The target is an RNA polymerase sigma-70 factor of the ECF subfamily from Bacteroidia, or possibly one domain of it.

Target sequence: MTTMQFNDRLLGLQDKLLYFALSLTANDEDARDLLQETILKALTYRKQFTANTNFKAWVFTIMKNTFINNYRRNQKTRNTFDGNEDAAGGL

Starting binder sequence: GPKEVVEAFLEEMKELIEILKQSKMGVGKPPPLSEEEKEALKEILAKALVKRIKATGVEVPEELIEKAKEELKKLMREILELGENQ

Predicted complex (target, then binder):
């Protein structure tokens, strides 16, 4: 699959991906951020996509994984705020 | 009608589940969610869908909303469990 064909297939999913992102986040700004992060990851890791497998499923799984990872990071940040300590700043 | 609006949202979620079932792995697979995380996330996601249904402007009876929430929680738990230990 050429880079152009990959990009065209990915862009063709944008409306469905945005709908999924809205279902996960419940607000337009967060959904657009999740969509952008998913598209970036798909482009960055395109060589991990196995030809003759479901491309749509591969991209949607990236979005699901990204959402869960972001949820956990936000939970970790919330706990840091309660402790009034930036865990990342703990180097 | 209100029933058809709710069913449309639920059918789209079922389509997403069928899509997700066709992938074994994706980039950045998280560690398995705890039961507490699954419960919290399914509540968050069910509320998100209810907000989207109400945003259509169609008046939907509260009993139908509650029924949709329960079905959505089942669908969301299924989505969250896809790919664990697979």
């Amino acid at each position: 699959m050429t880079t152009m064909q990959f990009n065209d297939r990915l862009l063709g999913l944008q409306d469905k991906l945005l709908y999924f992102a809205l279902s996960l986040t419940a607000n337009d700004e967060d959904a657009r951020d999740l969509l952008q992060e998913t598209i970036l990851k798909a482009l960055t890791y395109r060589k991990q996509f196995t030809a003759n497998t479901n491309f749509k499923a591969w991209v949607f799984t990236i979005m699901k994984n990204t959402f869960i990872n972001n949820y956990r990071r936000n939970q970790k940040t919330r706990n840091t705020f309660d402790g009034n300590e930036d865990a990342a700043g703990g180097l | 009608g209100p029933k058809e609006v709710v069913e449309a949202f639920l059918e789209e979620m079922k389509e997403l589940i069928e899509i997700l079932k066709q992938s074994k792995m994706g980039v950045g697979k998280p560690p398995p969610l705890s039961e507490e995380e699954k419960e919290a996330l399914k509540e968050i996601l069910a509320k998100a869908l209810v907000k989207r249904i109400k945003a259509t402007g169609v008046e939907v009876p509260e009993e139908l909303i509650e029924k949709a929430k329960e079905e959505l929680k089942k669908l969301m738990r299924e989505i969250l469990e896809l790919g664990e230990n697979q």

All structures here are predicted and all outcomes rest on a computed interface score, with nothing confirmed by experiment.

The first variant, P30E, replaces a binder loop proline that rests against target N65 and I68. The mutation is computed to be unfavorable, so the starting design remains the current lead. The glutamate touches target I68 and N69 and forms a salt bridge with R72, but binder G28 loses its backbone hydrogen bond to target N69, and binder I79 its packing on target K64. The new charge pair may pull the loop out of position.

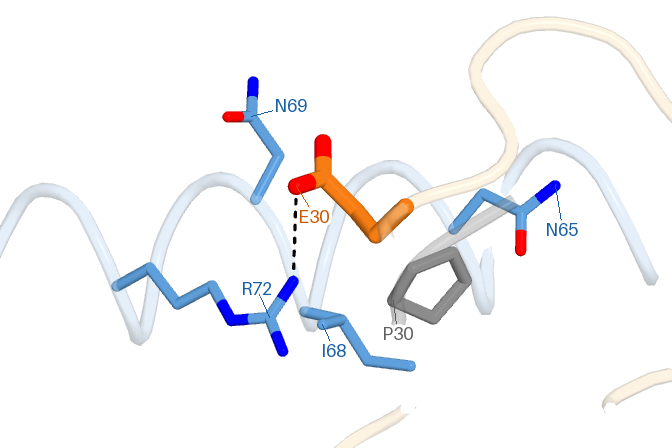
P30E beside target N65, I68, N69 and R72, with the old side chain in gray, the new one in orange and target residues in blue. The close-ups each come from a single predicted structure, whose polar contacts are dashed; the text counts only contacts that most of the models share.

F9L+V27L changes a phenylalanine in binder helix 1 that lies against target Y19 and a loop valine nestled among target Y45, W58 and I62. The modelled interface deteriorates, and the pair is dropped. Binder L9 has no steady contact, while L27 keeps the backbone hydrogen bond to target N65 but leaves W58. Either loss of aromatic packing could be responsible.

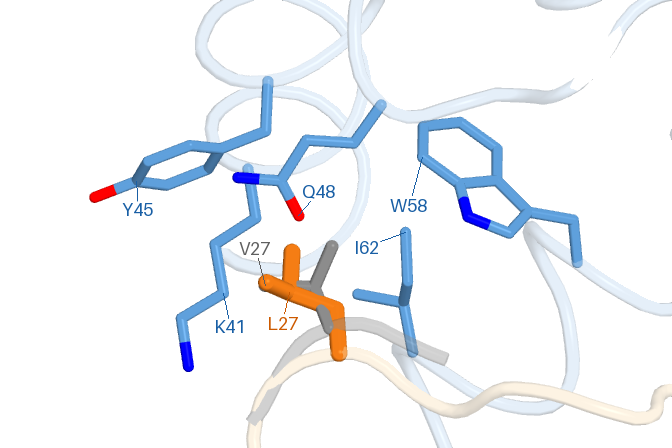
V27L among target K41, Y45, Q48, W58 and I62.

E12I+L82E alters a helix 1 glutamate that touches and hydrogen-bonds to target Y19, and a leucine near the binder's C terminus that grazes target K64. This variant is predicted to bind more weakly and is set aside. The isoleucine only brushes target S23, and the new glutamate remains marginal at K64. Binder F9 and R52 also come off target Y19, so uncovering that tyrosine is a plausible cost, though neither mutation is isolated.

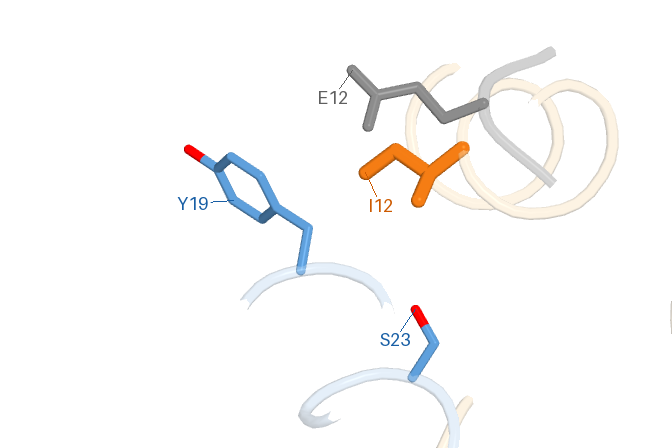
E12I near target Y19 and S23.

P30I+P32Q replaces two loop prolines, the first lying on target N65 and I68, the second hydrogen-bonded through its backbone to target R72. The result is far inferior by the score and is discarded. The prediction cannot place the binder reliably, so no new contacts can be read. Proline restricts the backbone, and removing both may leave the loop too flexible.

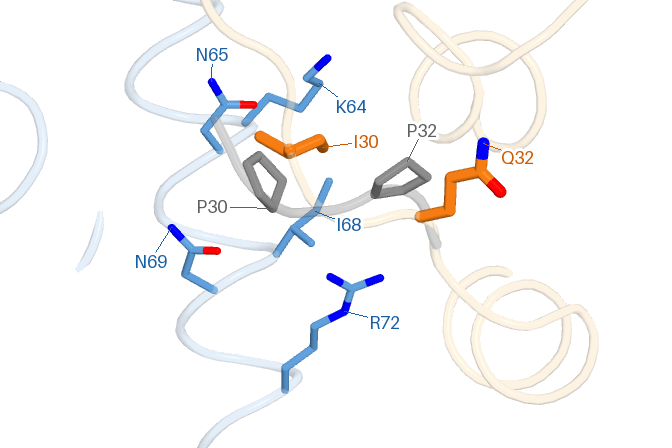
P30I+P32Q with target K64, N65, I68, N69 and R72.

L72Y enlarges a residue in binder helix 3 that has no consistent contact with the target. The modelled interface improves, and this variant becomes the current lead. The tyrosine only skims target S23, while binder I44 gains packing on target Y71 and binder F9 leaves target Y19. Direct contact explains little here; the ring may adjust how the binder's helices sit together.

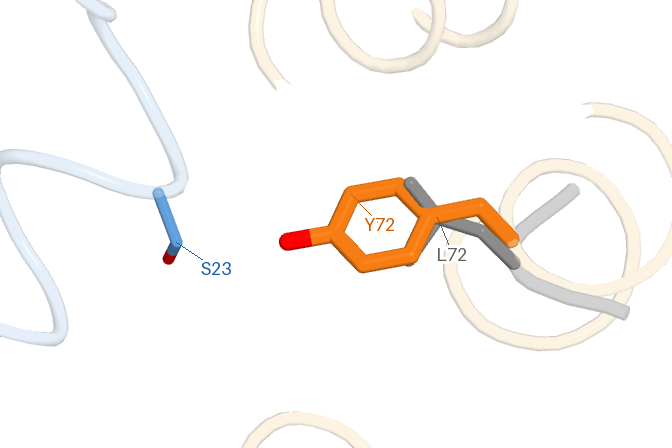
L72Y near target S23.

P30Q puts a neutral amide in place of the proline on target N65 and I68. The score is essentially unchanged, and the current lead keeps proline. Glutamine retains only the contact with target I68. Proline is therefore not indispensable here, which suggests that the earlier cost of glutamate has to do with its charge.

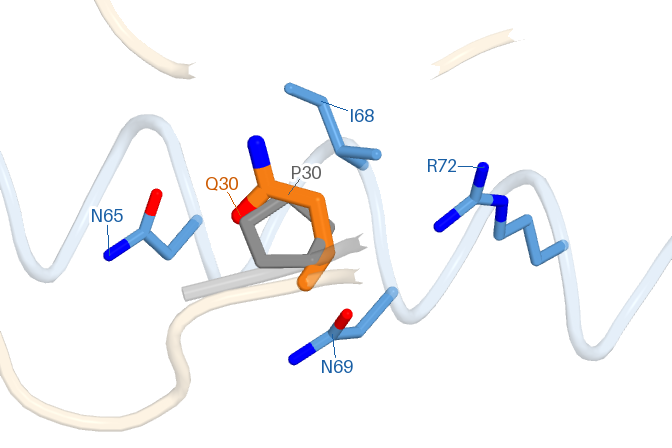
P30Q beside target N65, I68, N69 and R72.

V27L+E37D lengthens the valine at target Y45, W58 and I62 and shortens a helix 2 glutamate that lies on target Y71 and pairs with R72. The combination is computed to be unfavorable and is not kept. Leucine again misses target W58, and aspartate hydrogen-bonds to Y71 but lacks the salt bridge. Poorer fit in the loop, shorter reach from the helix, or both may account for this.

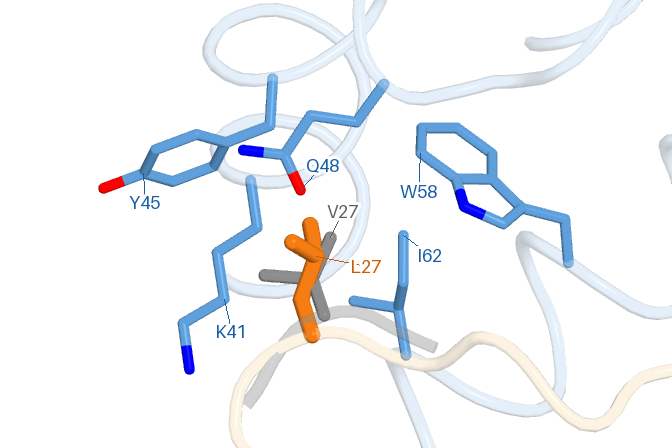
V27L with target K41, Y45, Q48, W58 and I62.

S23T+G28S adds bulk to the binder loop, where the serine touches target A57 and the glycine backbone bonds to target N69. Predicted binding is weaker, so the current lead stands. Threonine hydrogen-bonds to target A57 and T61, and the new serine to target N65 and L91 instead of N69. Binder V27, however, loses its packing on target Y45 and its bond to N65. The added bonds seem to come at the price of the loop's original seating.

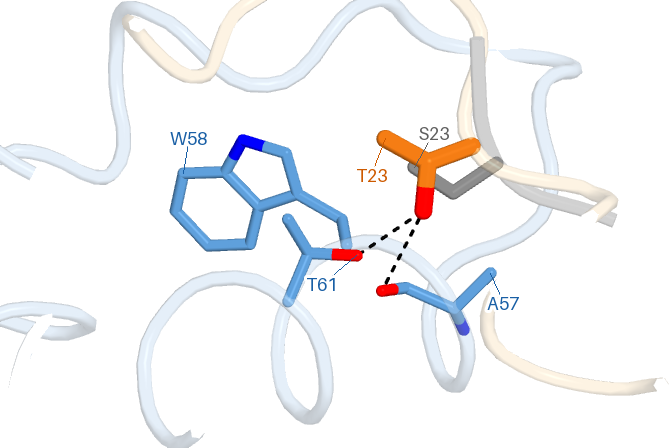
Binder S23T beside target A57, W58 and T61.

A48G removes a helix 2 methyl group that touches target A26. The effect is computed to be neutral, and alanine stays. Glycine makes no lasting contact, and binder R52 stops packing against target S23, so both contacts appear to contribute little.

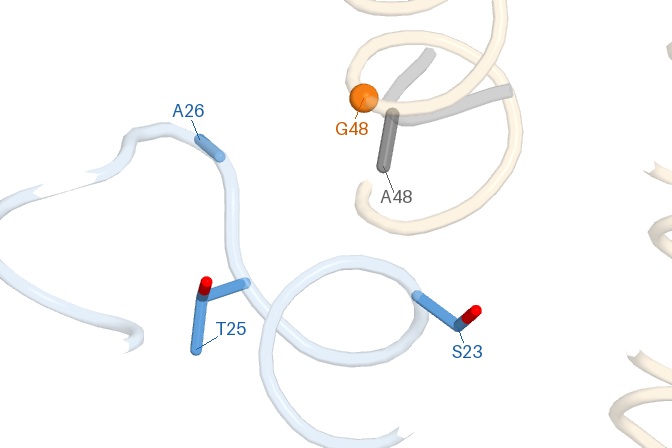
A48G near target S23, T25 and A26.

P30L+E37Y replaces the proline at target N65 and I68 together with the glutamate at target Y71 and R72. The modelled interface deteriorates sharply, and neither mutation is retained. Leucine holds on to target I68, and tyrosine lies against Y71 and Q75 with no salt bridge. Binder M25 moves onto target T61 and I62, while binder V27 loses target Y45, I62 and N65. This suggests a costly loop rearrangement that cannot be assigned to either mutation alone.

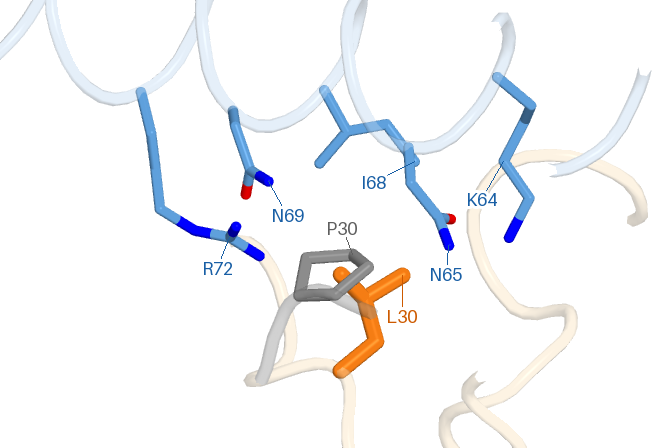
P30L among target K64, N65, I68, N69 and R72.

P31I changes the loop's middle proline, which leans on target R72 and hydrogen-bonds to it through the backbone. The variant is level with the current lead by the score and is not adopted. Isoleucine gives up the packing but preserves the bond, which is probably what matters at this position.

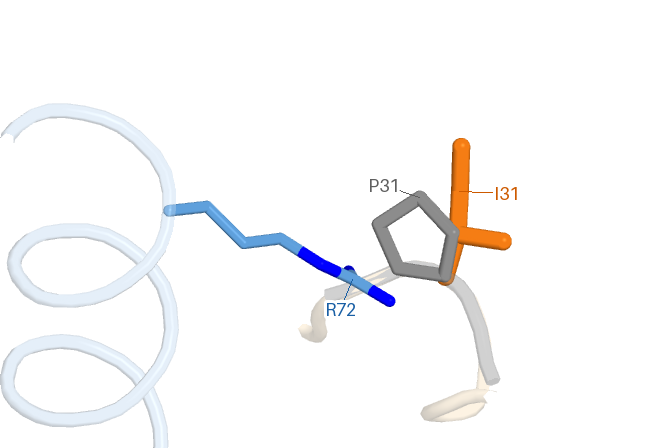
P31I beside target R72.

K51L replaces a helix 2 lysine that touches target A26 and hydrogen-bonds to its backbone. Predicted binding stays about the same, and lysine is retained. Leucine keeps the nonpolar contact without the bond, which may be worth little where water competes for it.

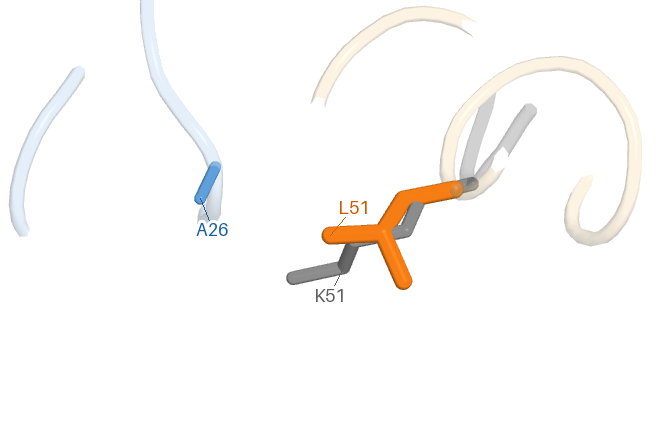
K51L beside target A26.

L82R puts a positive charge on the binder's tail, where the leucine backbone now hydrogen-bonds to target K64. The variant is inferior by the score and is dropped. Arginine keeps that bond, but binder I79 loses its own to the same lysine, and binder R52 loses packing on target S23. A charged side chain may seat the tail less well than leucine, which would also fit the earlier variant containing L82E.

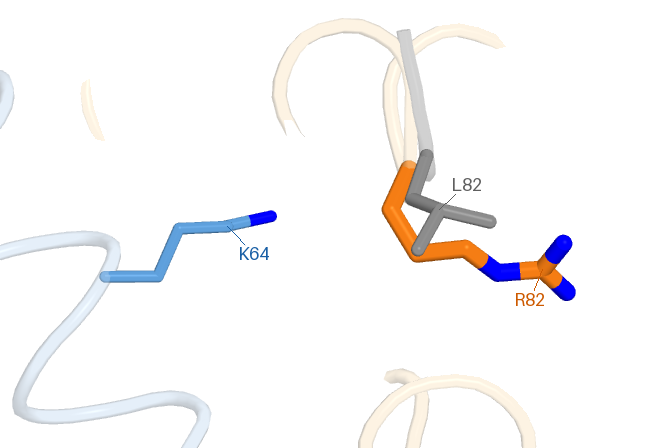
L82R near target K64.

M13Y+L41V enlarges a helix 1 methionine that now only grazes target S23 and shrinks a helix 2 leucine set against target F67 and Y71. The pair is predicted to bind more weakly and is left behind. Tyrosine settles on target S23 and valine keeps both aromatic partners, but binder L20 loses packing and I79 a backbone bond at target K64. A shift of the helices is possible, with either mutation as its source.

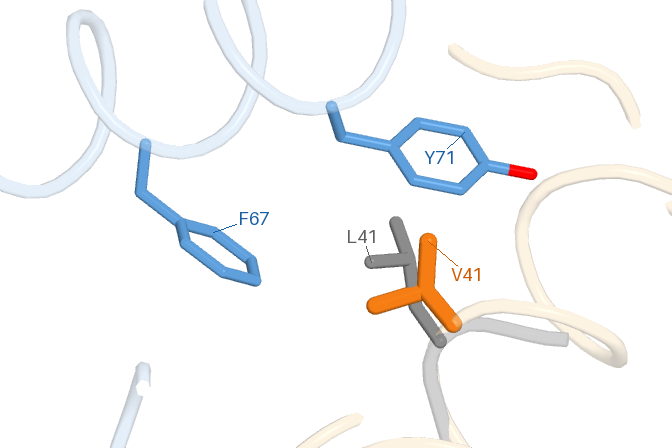
L41V beside target F67 and Y71.

L16F+M25A changes a helix 1 leucine lying on target F20 and F60 and trims a loop methionine in light contact with target W58 and T61. The modelled interface improves greatly, and both mutations join L72Y in the current lead. Phenylalanine reaches target Y19 as well as F20 and F60, alanine has no steady contact, and binder E15 regains a salt bridge with target K16. Better filling of the aromatic patch is a likely reason, although removing the methionine may also help.

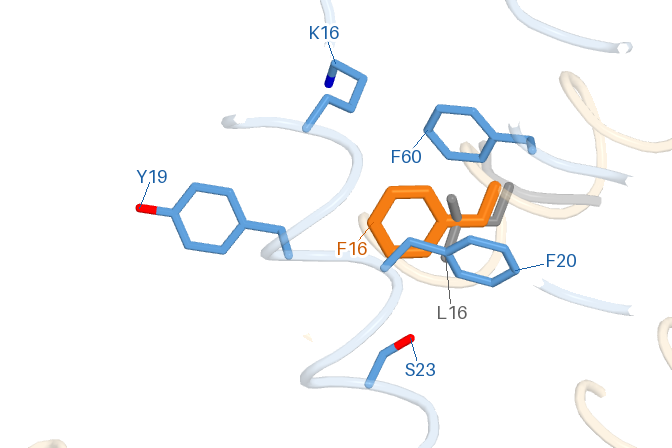
Binder L16F among target K16, Y19, F20, S23 and F60.

P31E+A40K introduces charges at the proline whose backbone bonds to target R72 and at a helix 2 alanine on the edge of target Y71. The modelled interface holds steady, and the current lead is unchanged. Glutamate maintains the backbone bond, while lysine merely brushes target Y71 and Q75. Both side chains probably remain largely in solvent.

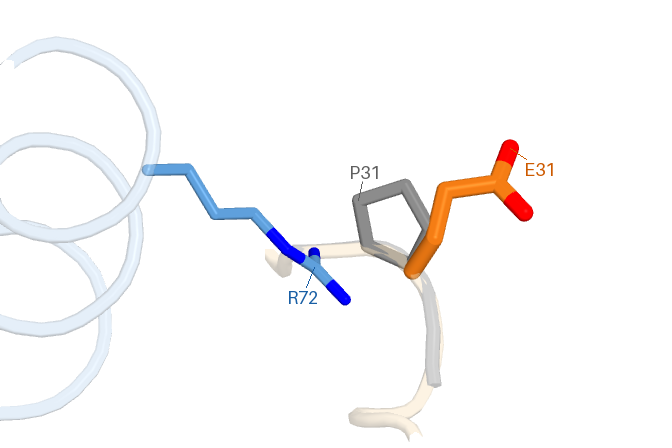
P31E beside target R72.

L45A cuts back a helix 2 leucine that rests on target L24. The mutation is computed to be favorable and is added to the current lead. Alanine hardly reaches target S23, but binder A48 now packs there, and binder K51 gains a hydrogen bond to the backbone of target T25 and a salt bridge with D28. Binder Q22 loses its bond to target N54. The smaller side chain may let helix 2 settle closer to the target's loop.

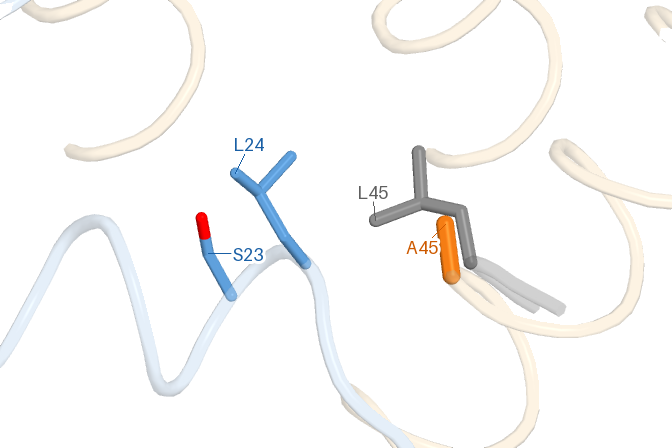
L45A near target S23 and L24.

R52Q+E71Q neutralizes a helix 2 arginine lying against target L22 and a helix 3 glutamate with no regular target contact. The score barely moves, and the pair is not carried forward. Binder Q52 still meets target L22, and binder Q71 stays out of the interface, so neither charge appears necessary.

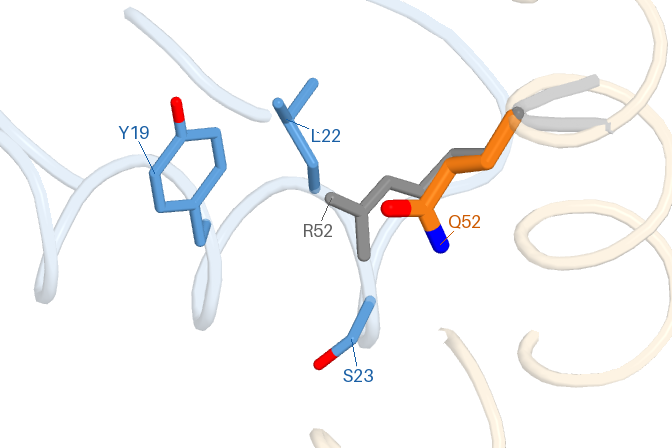
R52Q with target Y19, L22 and S23.

K51N+Y72F shortens the lysine that spans target T25, A26, N27 and D28 and removes the hydroxyl from the tyrosine skimming target S23. The variant is predicted to bind about as tightly as the current lead, which stays in place. Asparagine bonds to the backbone of target A26. At target S23, the new phenylalanine packs and binder R52 gains a hydrogen bond, while binder F16 loses contact. These gains may offset the lost salt bridge, or that bridge may matter little.

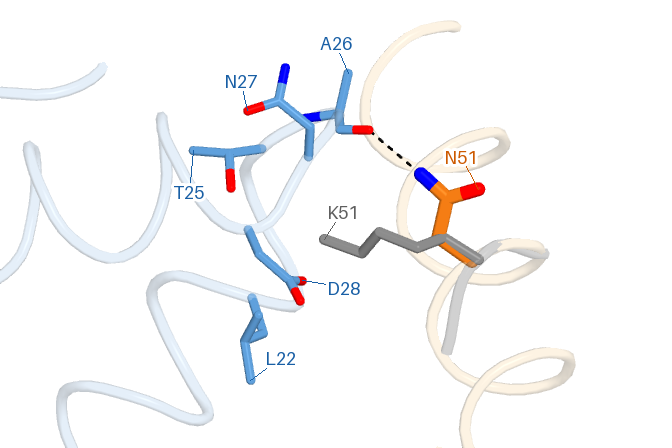
K51N among target L22, T25, A26, N27 and D28.

The best design overall carries L16F+M25A+L45A+L72Y. It is far superior to the start by the score, and its interface is predicted with confidence.

Final binder sequence: GPKEVVEAFLEEMKEFIEILKQSKAGVGKPPPLSEEEKEALKEIAAKALVKRIKATGVEVPEELIEKAKEEYKKLMREILELGENQ

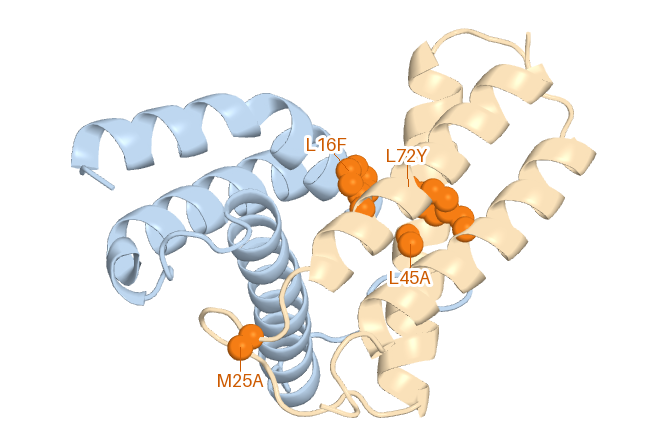
The whole final complex, with the target in pale blue, the binder in pale orange and the side chains that differ from the start as orange spheres.

The predictions favor a binder that covers this target's exposed aromatic and aliphatic residues with closely fitted nonpolar side chains. On helix 1, that means an aromatic residue at position 16 against target Y19, F20 and F60, supported here only in combination with alanine at binder position 25. Binder I19 and L20 add packing around target F60, and binder E15 pairs with target K16. On helix 2, binder L41 and I44 cover target Y71, an acidic E37 reaches target R72, and alanine is preferred to leucine at binder position 45. On helix 3, an aromatic ring at position 72 is favored despite little direct contact, while binder M76, I79 and L80 cover target L24, K64, F67 and I68.

In the binder loop, the predictions favor keeping a compact V27 against target Y45 and I62, small residues at binder positions 23 and 28, and the backbone hydrogen bonds to target N65, N69 and R72. Binder positions 31, 40, 48, 51, 52 and 71 tolerate the substitutions tried, and position 30 accepts glutamine. The clearest things to avoid are glutamate at 30 and arginine at 82. Paired mutations also argue, less directly, against leucine at 27, bulky aliphatic residues at 30 and giving up the glutamate at 12 or 37. An added hydrogen bond or salt bridge tends not to help the modelled interface when the loop's existing backbone bonds are lost in exchange.